User: The target is a HEPN domain-containing protein from Pseudomonadota: MADLEHASSLLRMAHKDFNALVGMQGNSLFVDEIFGFHVQQAVEKALKAWLCICGGDGYPMTHELARLFTLLENQGEEVEPFWSLVQYTMFAVQARYEEGVADMDEPIDRAAEIRNVLTLLTCVEKLMVSKPLA

The starting minibinder is: SEEDEELDAEVLRRLAKFTRRTERGIRYVEEHRGEFSEEKYRRLRRLLSQSEKYIRIIERVYPDGAKFKHYFDLLDMFERTLDRFERVLNA

A model of the two together, with the target as the first chain:
Amino acid sequence: MADLEHASSLLRMAHKDFNALVGMQGNSLFVDEIFGFHVQQAVEKALKAWLCICGGDGYPMTHELARLFTLLENQGEEVEPFWSLVQYTMFAVQARYEEGVADMDEPIDRAAEIRNVLTLLTCVEKLMVSKPLA
Amino acid sequence: SEEDEELDAEVLRRLAKFTRRTERGIRYVEEHRGEFSEEKYRRLRRLLSQSEKYIRIIERVYPDGAKFKHYFDLLDMFERTLDRFERVLNA
């Protein structure tokens, strides 16, 4: 049974994280560790909302994006356009519970990731409003 | 299928190899702690922590039947983290 009310709540919270990304885009005072944290948060909430829409057994309490993607794929959902966002898992755990930050080879392409997160949110929102209510 | 069994064995082989690299790296950094500046030590520890997280991520999704492409992508990310650890260690 789909939980569209919970999905809607998660998407509203994901949009708060997305708005933070937009606000940080051109501002070097915000380091990539903070940007990446909000990417991870937005994606996590979007994938959890997607799982709520699918109407399965809900979602695990996890920050591991790979697990959420796998659960969606197991339900027949097409997640491949968004799979590269899995790399942001490291920002949630590293930034919150240990000294230091996720270490990446290159700076984050903020414009590209804002587009990627928006595309994911839009995809999930379209799935939610296309769901028949009964 | 025999092809799926070969891919499965390759995933497990690479996971074991990278796990051993991680364990050796942890031991080395702990045994040589006094040789590093505070900043270098924290960076080395951060990269090893990322490596350990890849082990858990891959192990967690493996029983759930992720596509082989996704396992290899995660293993590639794991390898890049270990390669960066070694570059930082040797700088």

Where do they meet?

Model: Binder helices 2 and 3 and their connecting loop cover a helical surface where the target's nonpolar A66, W83, V86 and M90 lie among charged R67, E73 and E80. Target loops add acidic E64, E98, D103 and D105. All structures and effects on binding here are computed predictions, not measurements.

User: With that design as the baseline, what comes of V to Y at position 61 and K to H at position 69?

Model: V61 in helix 2 rests against target A66 and R67, while K69 in helix 3 forms a salt bridge with target E80. Predicted affinity decreases sharply, and no reliable binding pose emerges. Tyrosine may be too bulky, and mostly neutral histidine would weaken the charge pairing, but their effects cannot be separated.

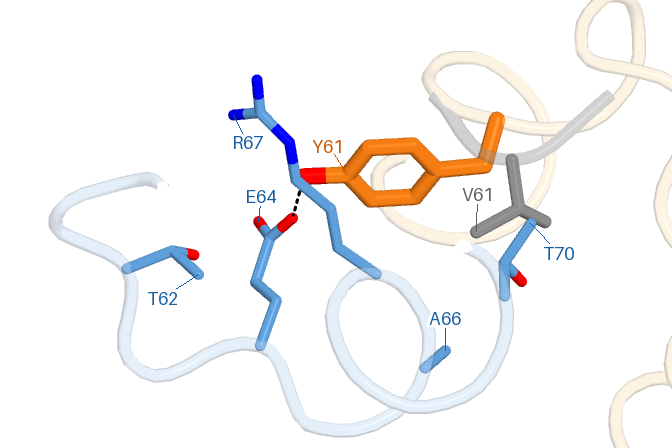
V to Y at position 61 near target A66, R67 and T70, with the old side chain gray, the new orange and target residues blue. These views use one predicted model apiece and draw its polar contacts as dashes; the text follows the consensus of the predictions, so the two can differ.

User: What about A to R at position 9 with R to H at position 60?

Model: A9 in helix 1 has no lasting target contact. R60 in helix 2 pairs with target E64 but sits near positive target R67. This variant is a better predicted binder and becomes the baseline. H60 hydrogen-bonds to target E64, R9 stays off the interface, and binder R42 gains a salt bridge to target E99. Reduced repulsion is a plausible reason, though neither edit is isolated.

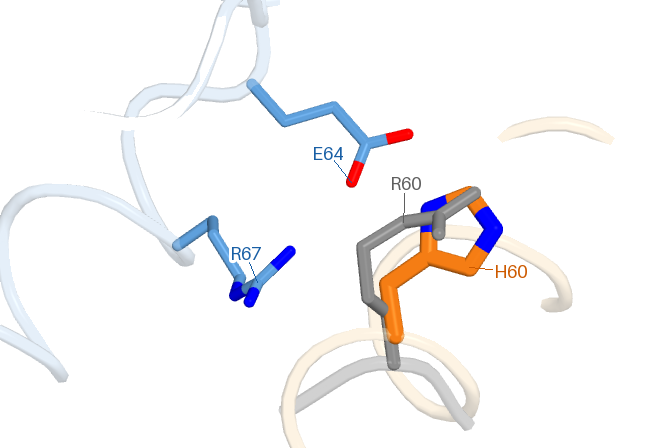
R to H at position 60, beside target E64 and R67.

User: And K to E at position 17, K to Y at position 53, H to E at position 60 and D to Y at position 73?

Model: K17 in helix 1 lacks a steady partner. In helix 2, K53 touches target T89 and M90, and H60 bonds to target E64; D73 in helix 3 hydrogen-bonds to target W83. Predicted affinity decreases greatly. E17 remains unengaged, Y53 keeps the same neighbours, and Y73 shifts to target S84 and V86. E60 pairs with target R67 but approaches target E64. That repulsion and the lost tryptophan bond may both contribute.

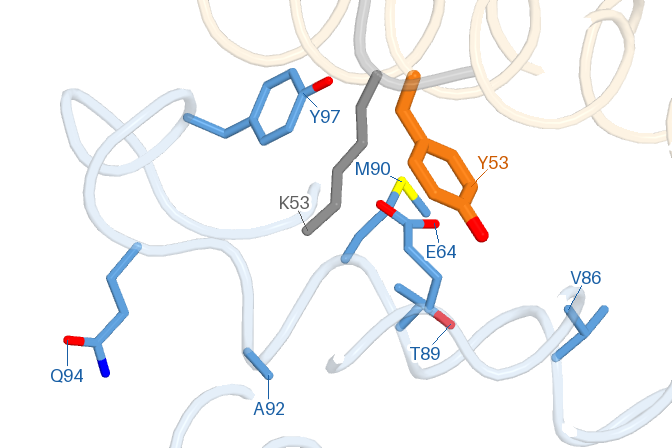
K to Y at position 53, near target T89, M90 and Q94.

User: How about R to A at position 9, K to A at position 17, I to V at position 55 and D to E at position 64?

Model: Only D64 in helix 2 consistently engages the target, through a salt bridge to its R67 and a backbone hydrogen bond with its N74. The result is a much poorer predicted binder that cannot be placed reliably. The contacts do not reveal which edit is responsible.

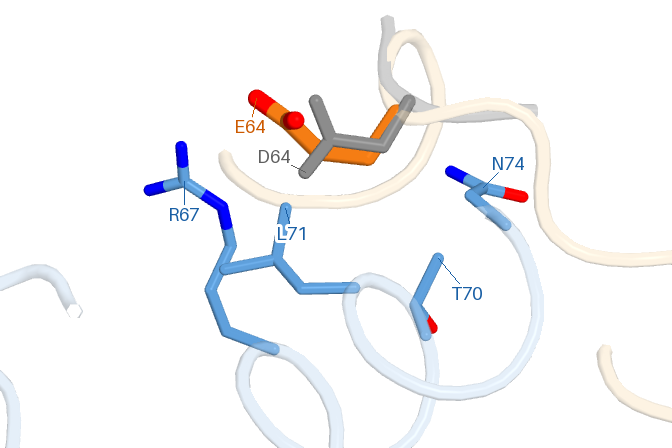
D to E at position 64, overlaid on the earlier pose beside target R67, L71 and N74.

User: What does K to I at position 53 do alone?

Model: K53 lies against target M90 and hydrogen-bonds to the backbone of target T89. Predicted affinity is essentially unchanged, so the baseline keeps lysine. I53 touches target M90, V93 and Q94, suggesting that nonpolar packing can offset the lost bond.

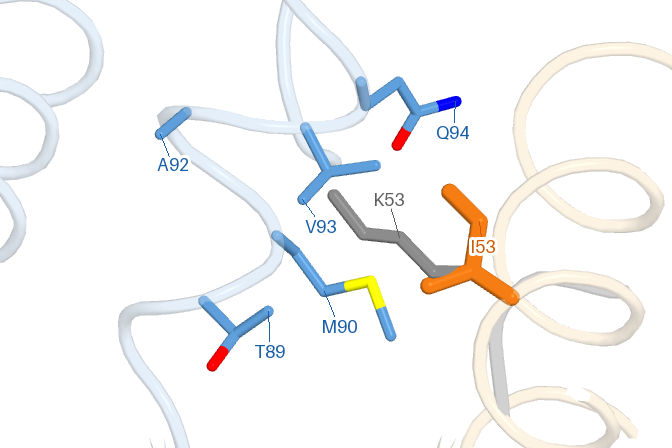
K to I at position 53, with target M90, V93 and Q94.

User: And H to Y at position 70?

Model: H70 in helix 3 hydrogen-bonds to target E73 and E80 and leans on target W83. Predicted affinity decreases steeply, leaving no dependable pose. Histidine's compact ring, with two nitrogens, probably bridges the glutamates in a way tyrosine cannot.

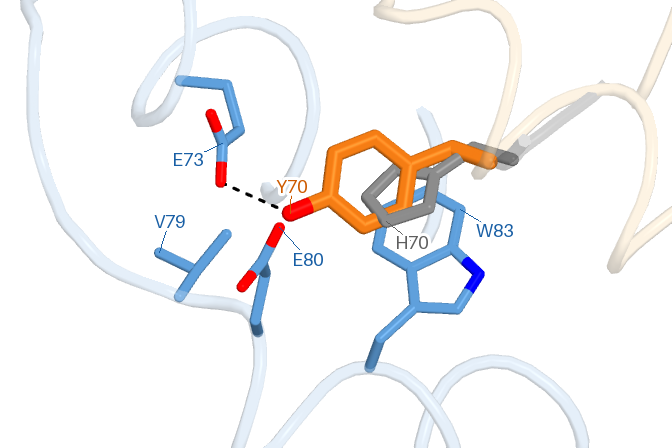
H to Y at position 70, among target E73, E80 and W83.

User: What if a step combines R to A at position 45, Y to L at position 54, A to E at position 66 and L to M at position 74?

Model: In helix 2, R45 has no stable partner and Y54 meets target M90. The binder's loop residue A66 touches target T70, and L74 in helix 3 sits against target A66 and W83. This is a far poorer predicted binder, with its placement uncertain. Disturbed nonpolar packing could explain it, as could adding an acid near an acidic surface.

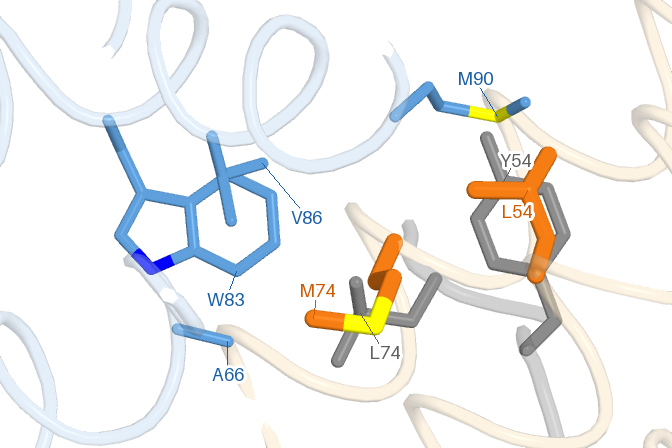
L to M at position 74 and Y to L at position 54, with target A66, W83, V86 and M90.

User: How do H to E at position 60 and H to L at position 70 fare?

Model: H60 bonds to target E64, and H70 to target E73 and E80. There is a large decrease in predicted affinity and no trustworthy pose. Leucine's side chain cannot hydrogen-bond and glutamate may repel target E64, so either could be costly.

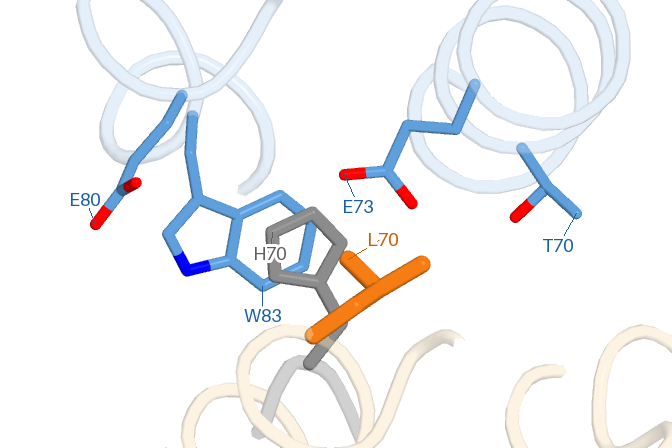
H to L at position 70, near target E73, E80 and W83.

User: What about R to P at position 43, L to E at position 47, V to I at position 61 and K to Q at position 67?

Model: R43 and L47 in helix 2 contact target D103, V61 touches target A66 and R67, and K67 in the loop pairs with target E73. Predicted affinity decreases greatly, and the complex is unresolved. Likely contributors include lost salt bridges, proline disrupting the helix and glutamate facing an aspartate.

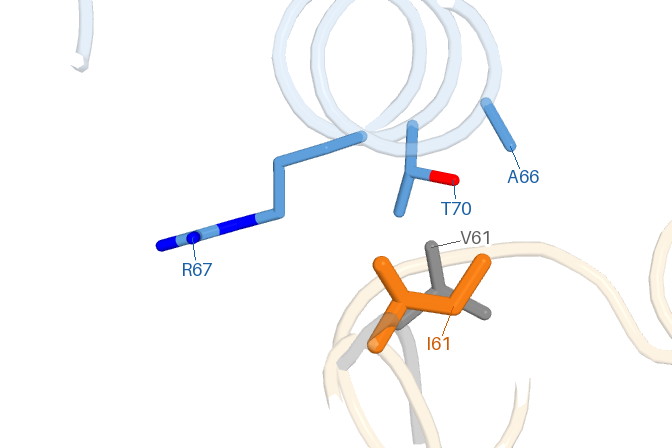
V to I at position 61, superimposed on the earlier pose near target A66, R67 and T70.

User: And L to R at position 47 with V to E at position 61?

Model: L47 rests on target D103, and V61 on target A66 and R67. The pair gives a much poorer predicted binder with no credible pose. Both new charges look complementary to their neighbours, but burying glutamate in valine's place may cost more than pairing repays. Arginine could also be at fault.

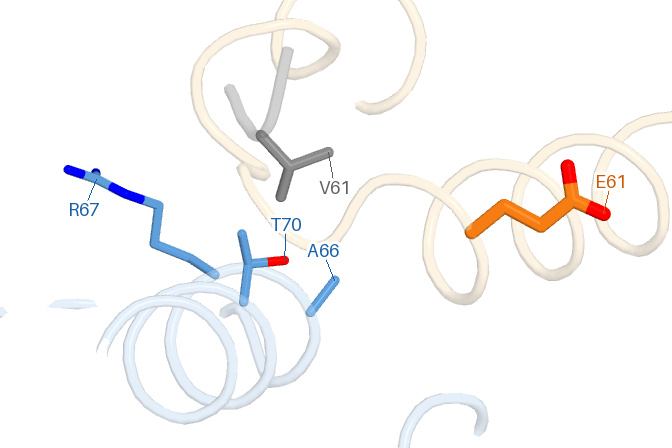
V to E at position 61, overlaid on the earlier pose beside target A66, R67 and T70.

User: What happens with P to E at position 63?

Model: P63, late in helix 2, makes no persistent target contact. Predicted affinity increases, and the edit joins the baseline. E63 also stays off the target, and binder V61 loses touch with target R67, so the contacts do not explain the gain. Replacing proline may steady the helix.

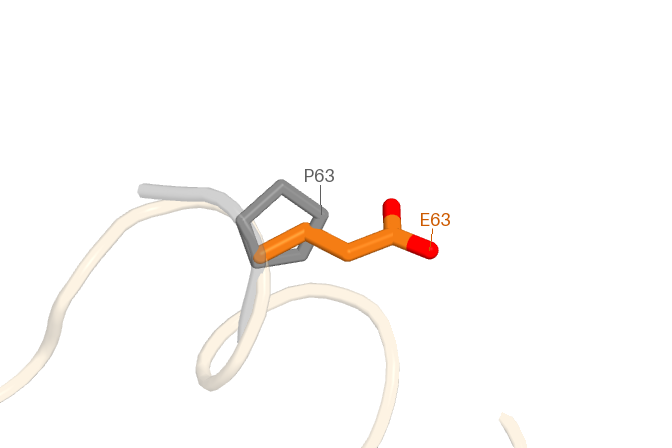
P to E at position 63, with no target residue near enough to show.

User: How about E to R at position 23, R to E at position 42, Y to L at position 54 and H to E at position 60?

Model: E23 in helix 1 is off the interface. In helix 2, R42 now only grazes target E99, Y54 meets target M90, and H60 bonds to target E64. Predicted affinity decreases sharply. R23 and E42 find no steady partner, L54 still reaches target M90, and E60 merely brushes target E64 and R67. Binder M77 also leaves target V86. The missing hydrogen bond and looser packing may share the blame.

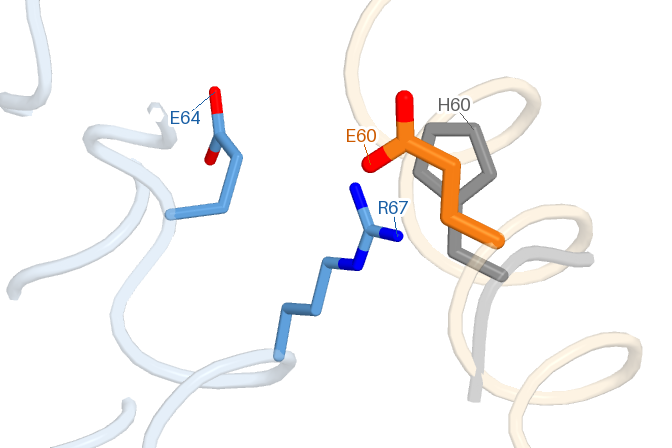
H to E at position 60, beside target E64 and R67.

User: What does D to E at position 64 do alone?

Model: Binder D64 pairs with target R67 and makes a backbone hydrogen bond with target N74. Predicted affinity holds about level, and the baseline retains aspartate. The longer glutamate preserves both interactions and reaches target L71, so either acid seems acceptable.

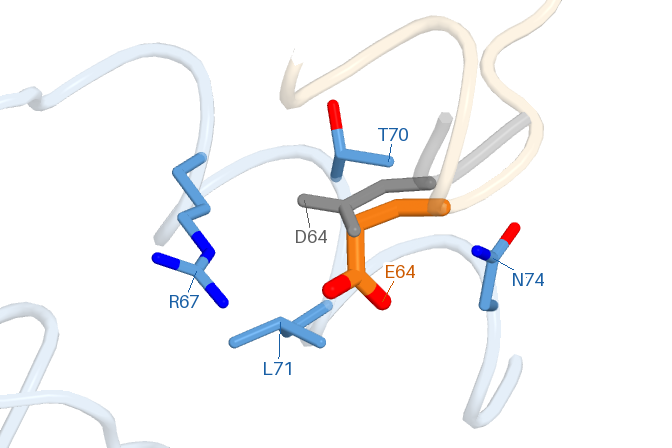
D to E at position 64, with target R67, L71 and N74.

User: And R to I at position 46, A to V at position 66, D to F at position 73 and L to F at position 74?

Model: R46 in helix 2 lies along target E99, G100 and V101, and binder A66 touches target T70. D73 and L74 both meet target W83, with L74 also against target A66. The variant is a far poorer predicted binder and has no settled pose. Added nonpolar bulk may crowd the interface while removing hydrogen bonds.

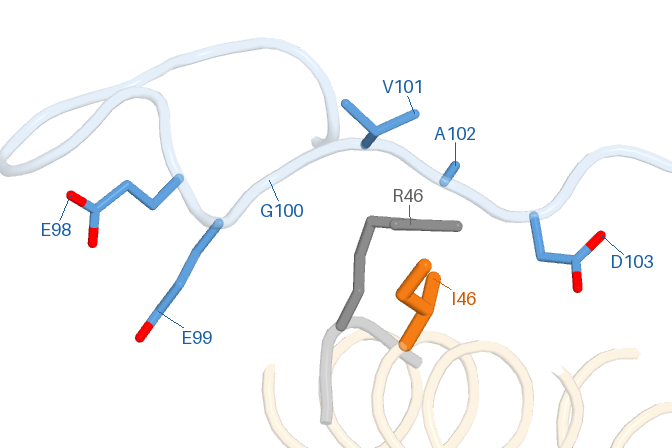
R to I at position 46, alongside target residues E98 through D103.

User: What comes of R to A at position 9, I to S at position 57, D to E at position 64 and Y to L at position 71?

Model: R9 in helix 1 and Y71 in helix 3 lack steady target contacts. I57 in helix 2 presses against target E64, and D64 engages target R67 and N74. Predicted affinity increases, and all four edits enter the baseline. S57 hydrogen-bonds to target E64, while binder H60, V61 and E64 settle against target R67; A9 and L71 remain unengaged. A small hydroxyl group plausibly suits the target's acid better than isoleucine does, though this step cannot assign credit.

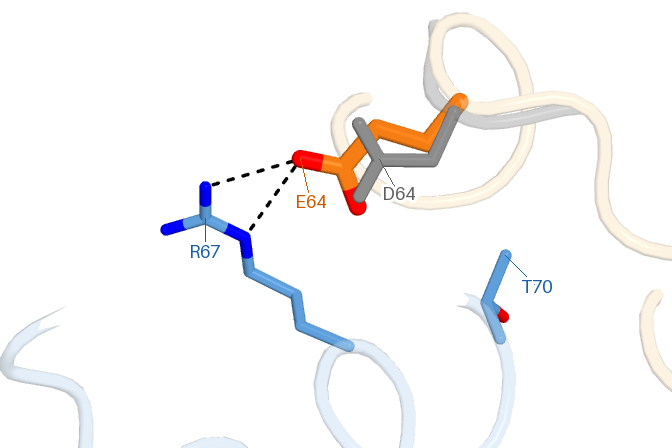
D to E at position 64, near target R67 and T70.

User: What about R to Q at position 43 with R to E at position 84?

Model: R43 forms a salt bridge with target D103, and R84 in helix 3 pairs with target D103 and D105. This makes a much poorer predicted binder. Q43 disengages, E84 sits near the like-charged target D105, and binder L47 and Q50 lose interactions with target D103. The acidic loop appears to need positive partners.

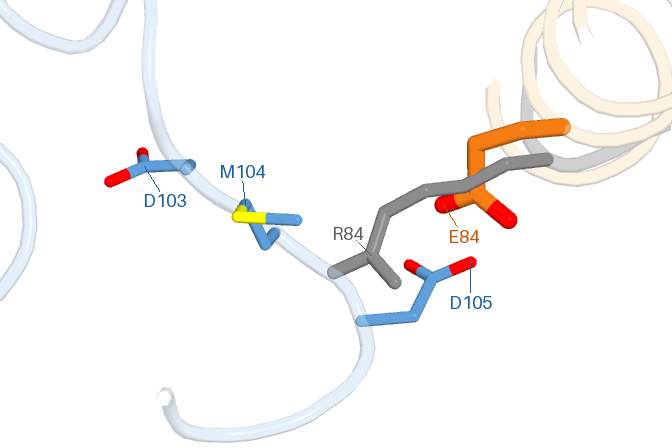
R to E at position 84, with target D103, M104 and D105.

User: And L to Y at position 74?

Model: L74 nestles among target A66, W83 and V86. Predicted affinity decreases greatly. Y74 keeps target A66 and V86 but loses target W83, and binder D73's hydrogen bond to that tryptophan disappears. The larger, more polar ring probably fits badly and displaces its neighbours.

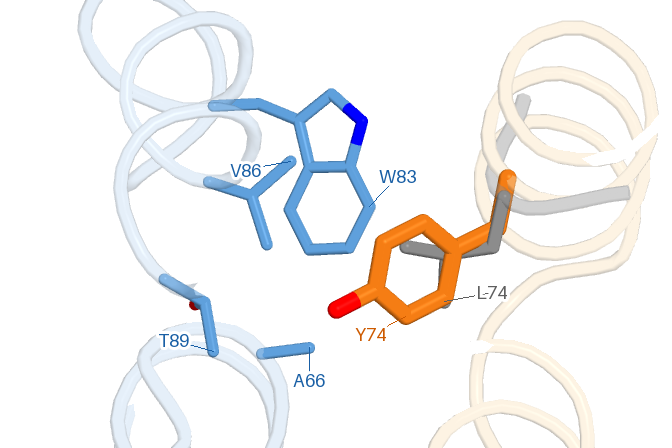
L to Y at position 74, among target A66, W83 and V86.

User: Which design comes out best, and what does this target want?

Model: The current baseline is best, a far better predicted binder than the start: SEEDEELDAEVLRRLAKFTRRTERGIRYVEEHRGEFSEEKYRRLRRLLSQSEKYIRSIEHVYEEGAKFKHLFDLLDMFERTLDRFERVLNA

It carries S57, H60, E63, E64 and L71, with position 9 back to alanine.

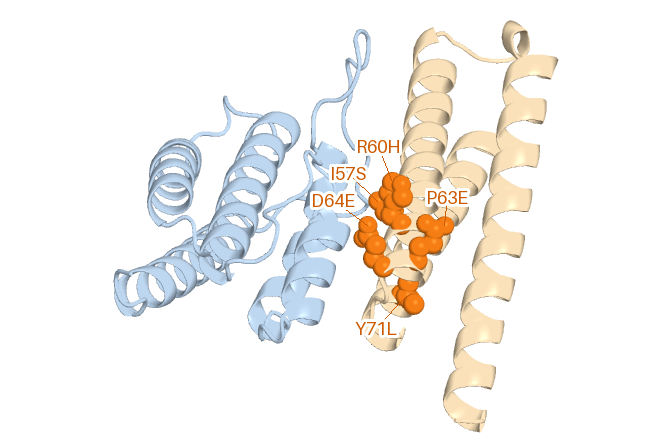
The whole complex, with the target pale blue, the binder pale orange and side chains that differ from the start as orange spheres.

The predictions favor leucine at binder position 74 against the target's nonpolar patch, and histidine at 70 between target E73 and E80. Tyrosine alone at either position sharply lowers predicted affinity. Away from the interface, glutamate is favored over proline at 63.

Combined edits give less certain support for binder arginines at 43 and 84 facing the acidic loop, compact valine at 61, tyrosine at 54 against target M90, and neutral hydrogen-bond donors at 57 and 60 facing target E64. Binder position 53 accepts lysine or isoleucine, and 64 takes either acid. The predictions argue against acids at binder positions 60 and 84, extra bulk at 61 and 74, and trading the hydrogen bonds at 70 and 73 for large or nonpolar side chains.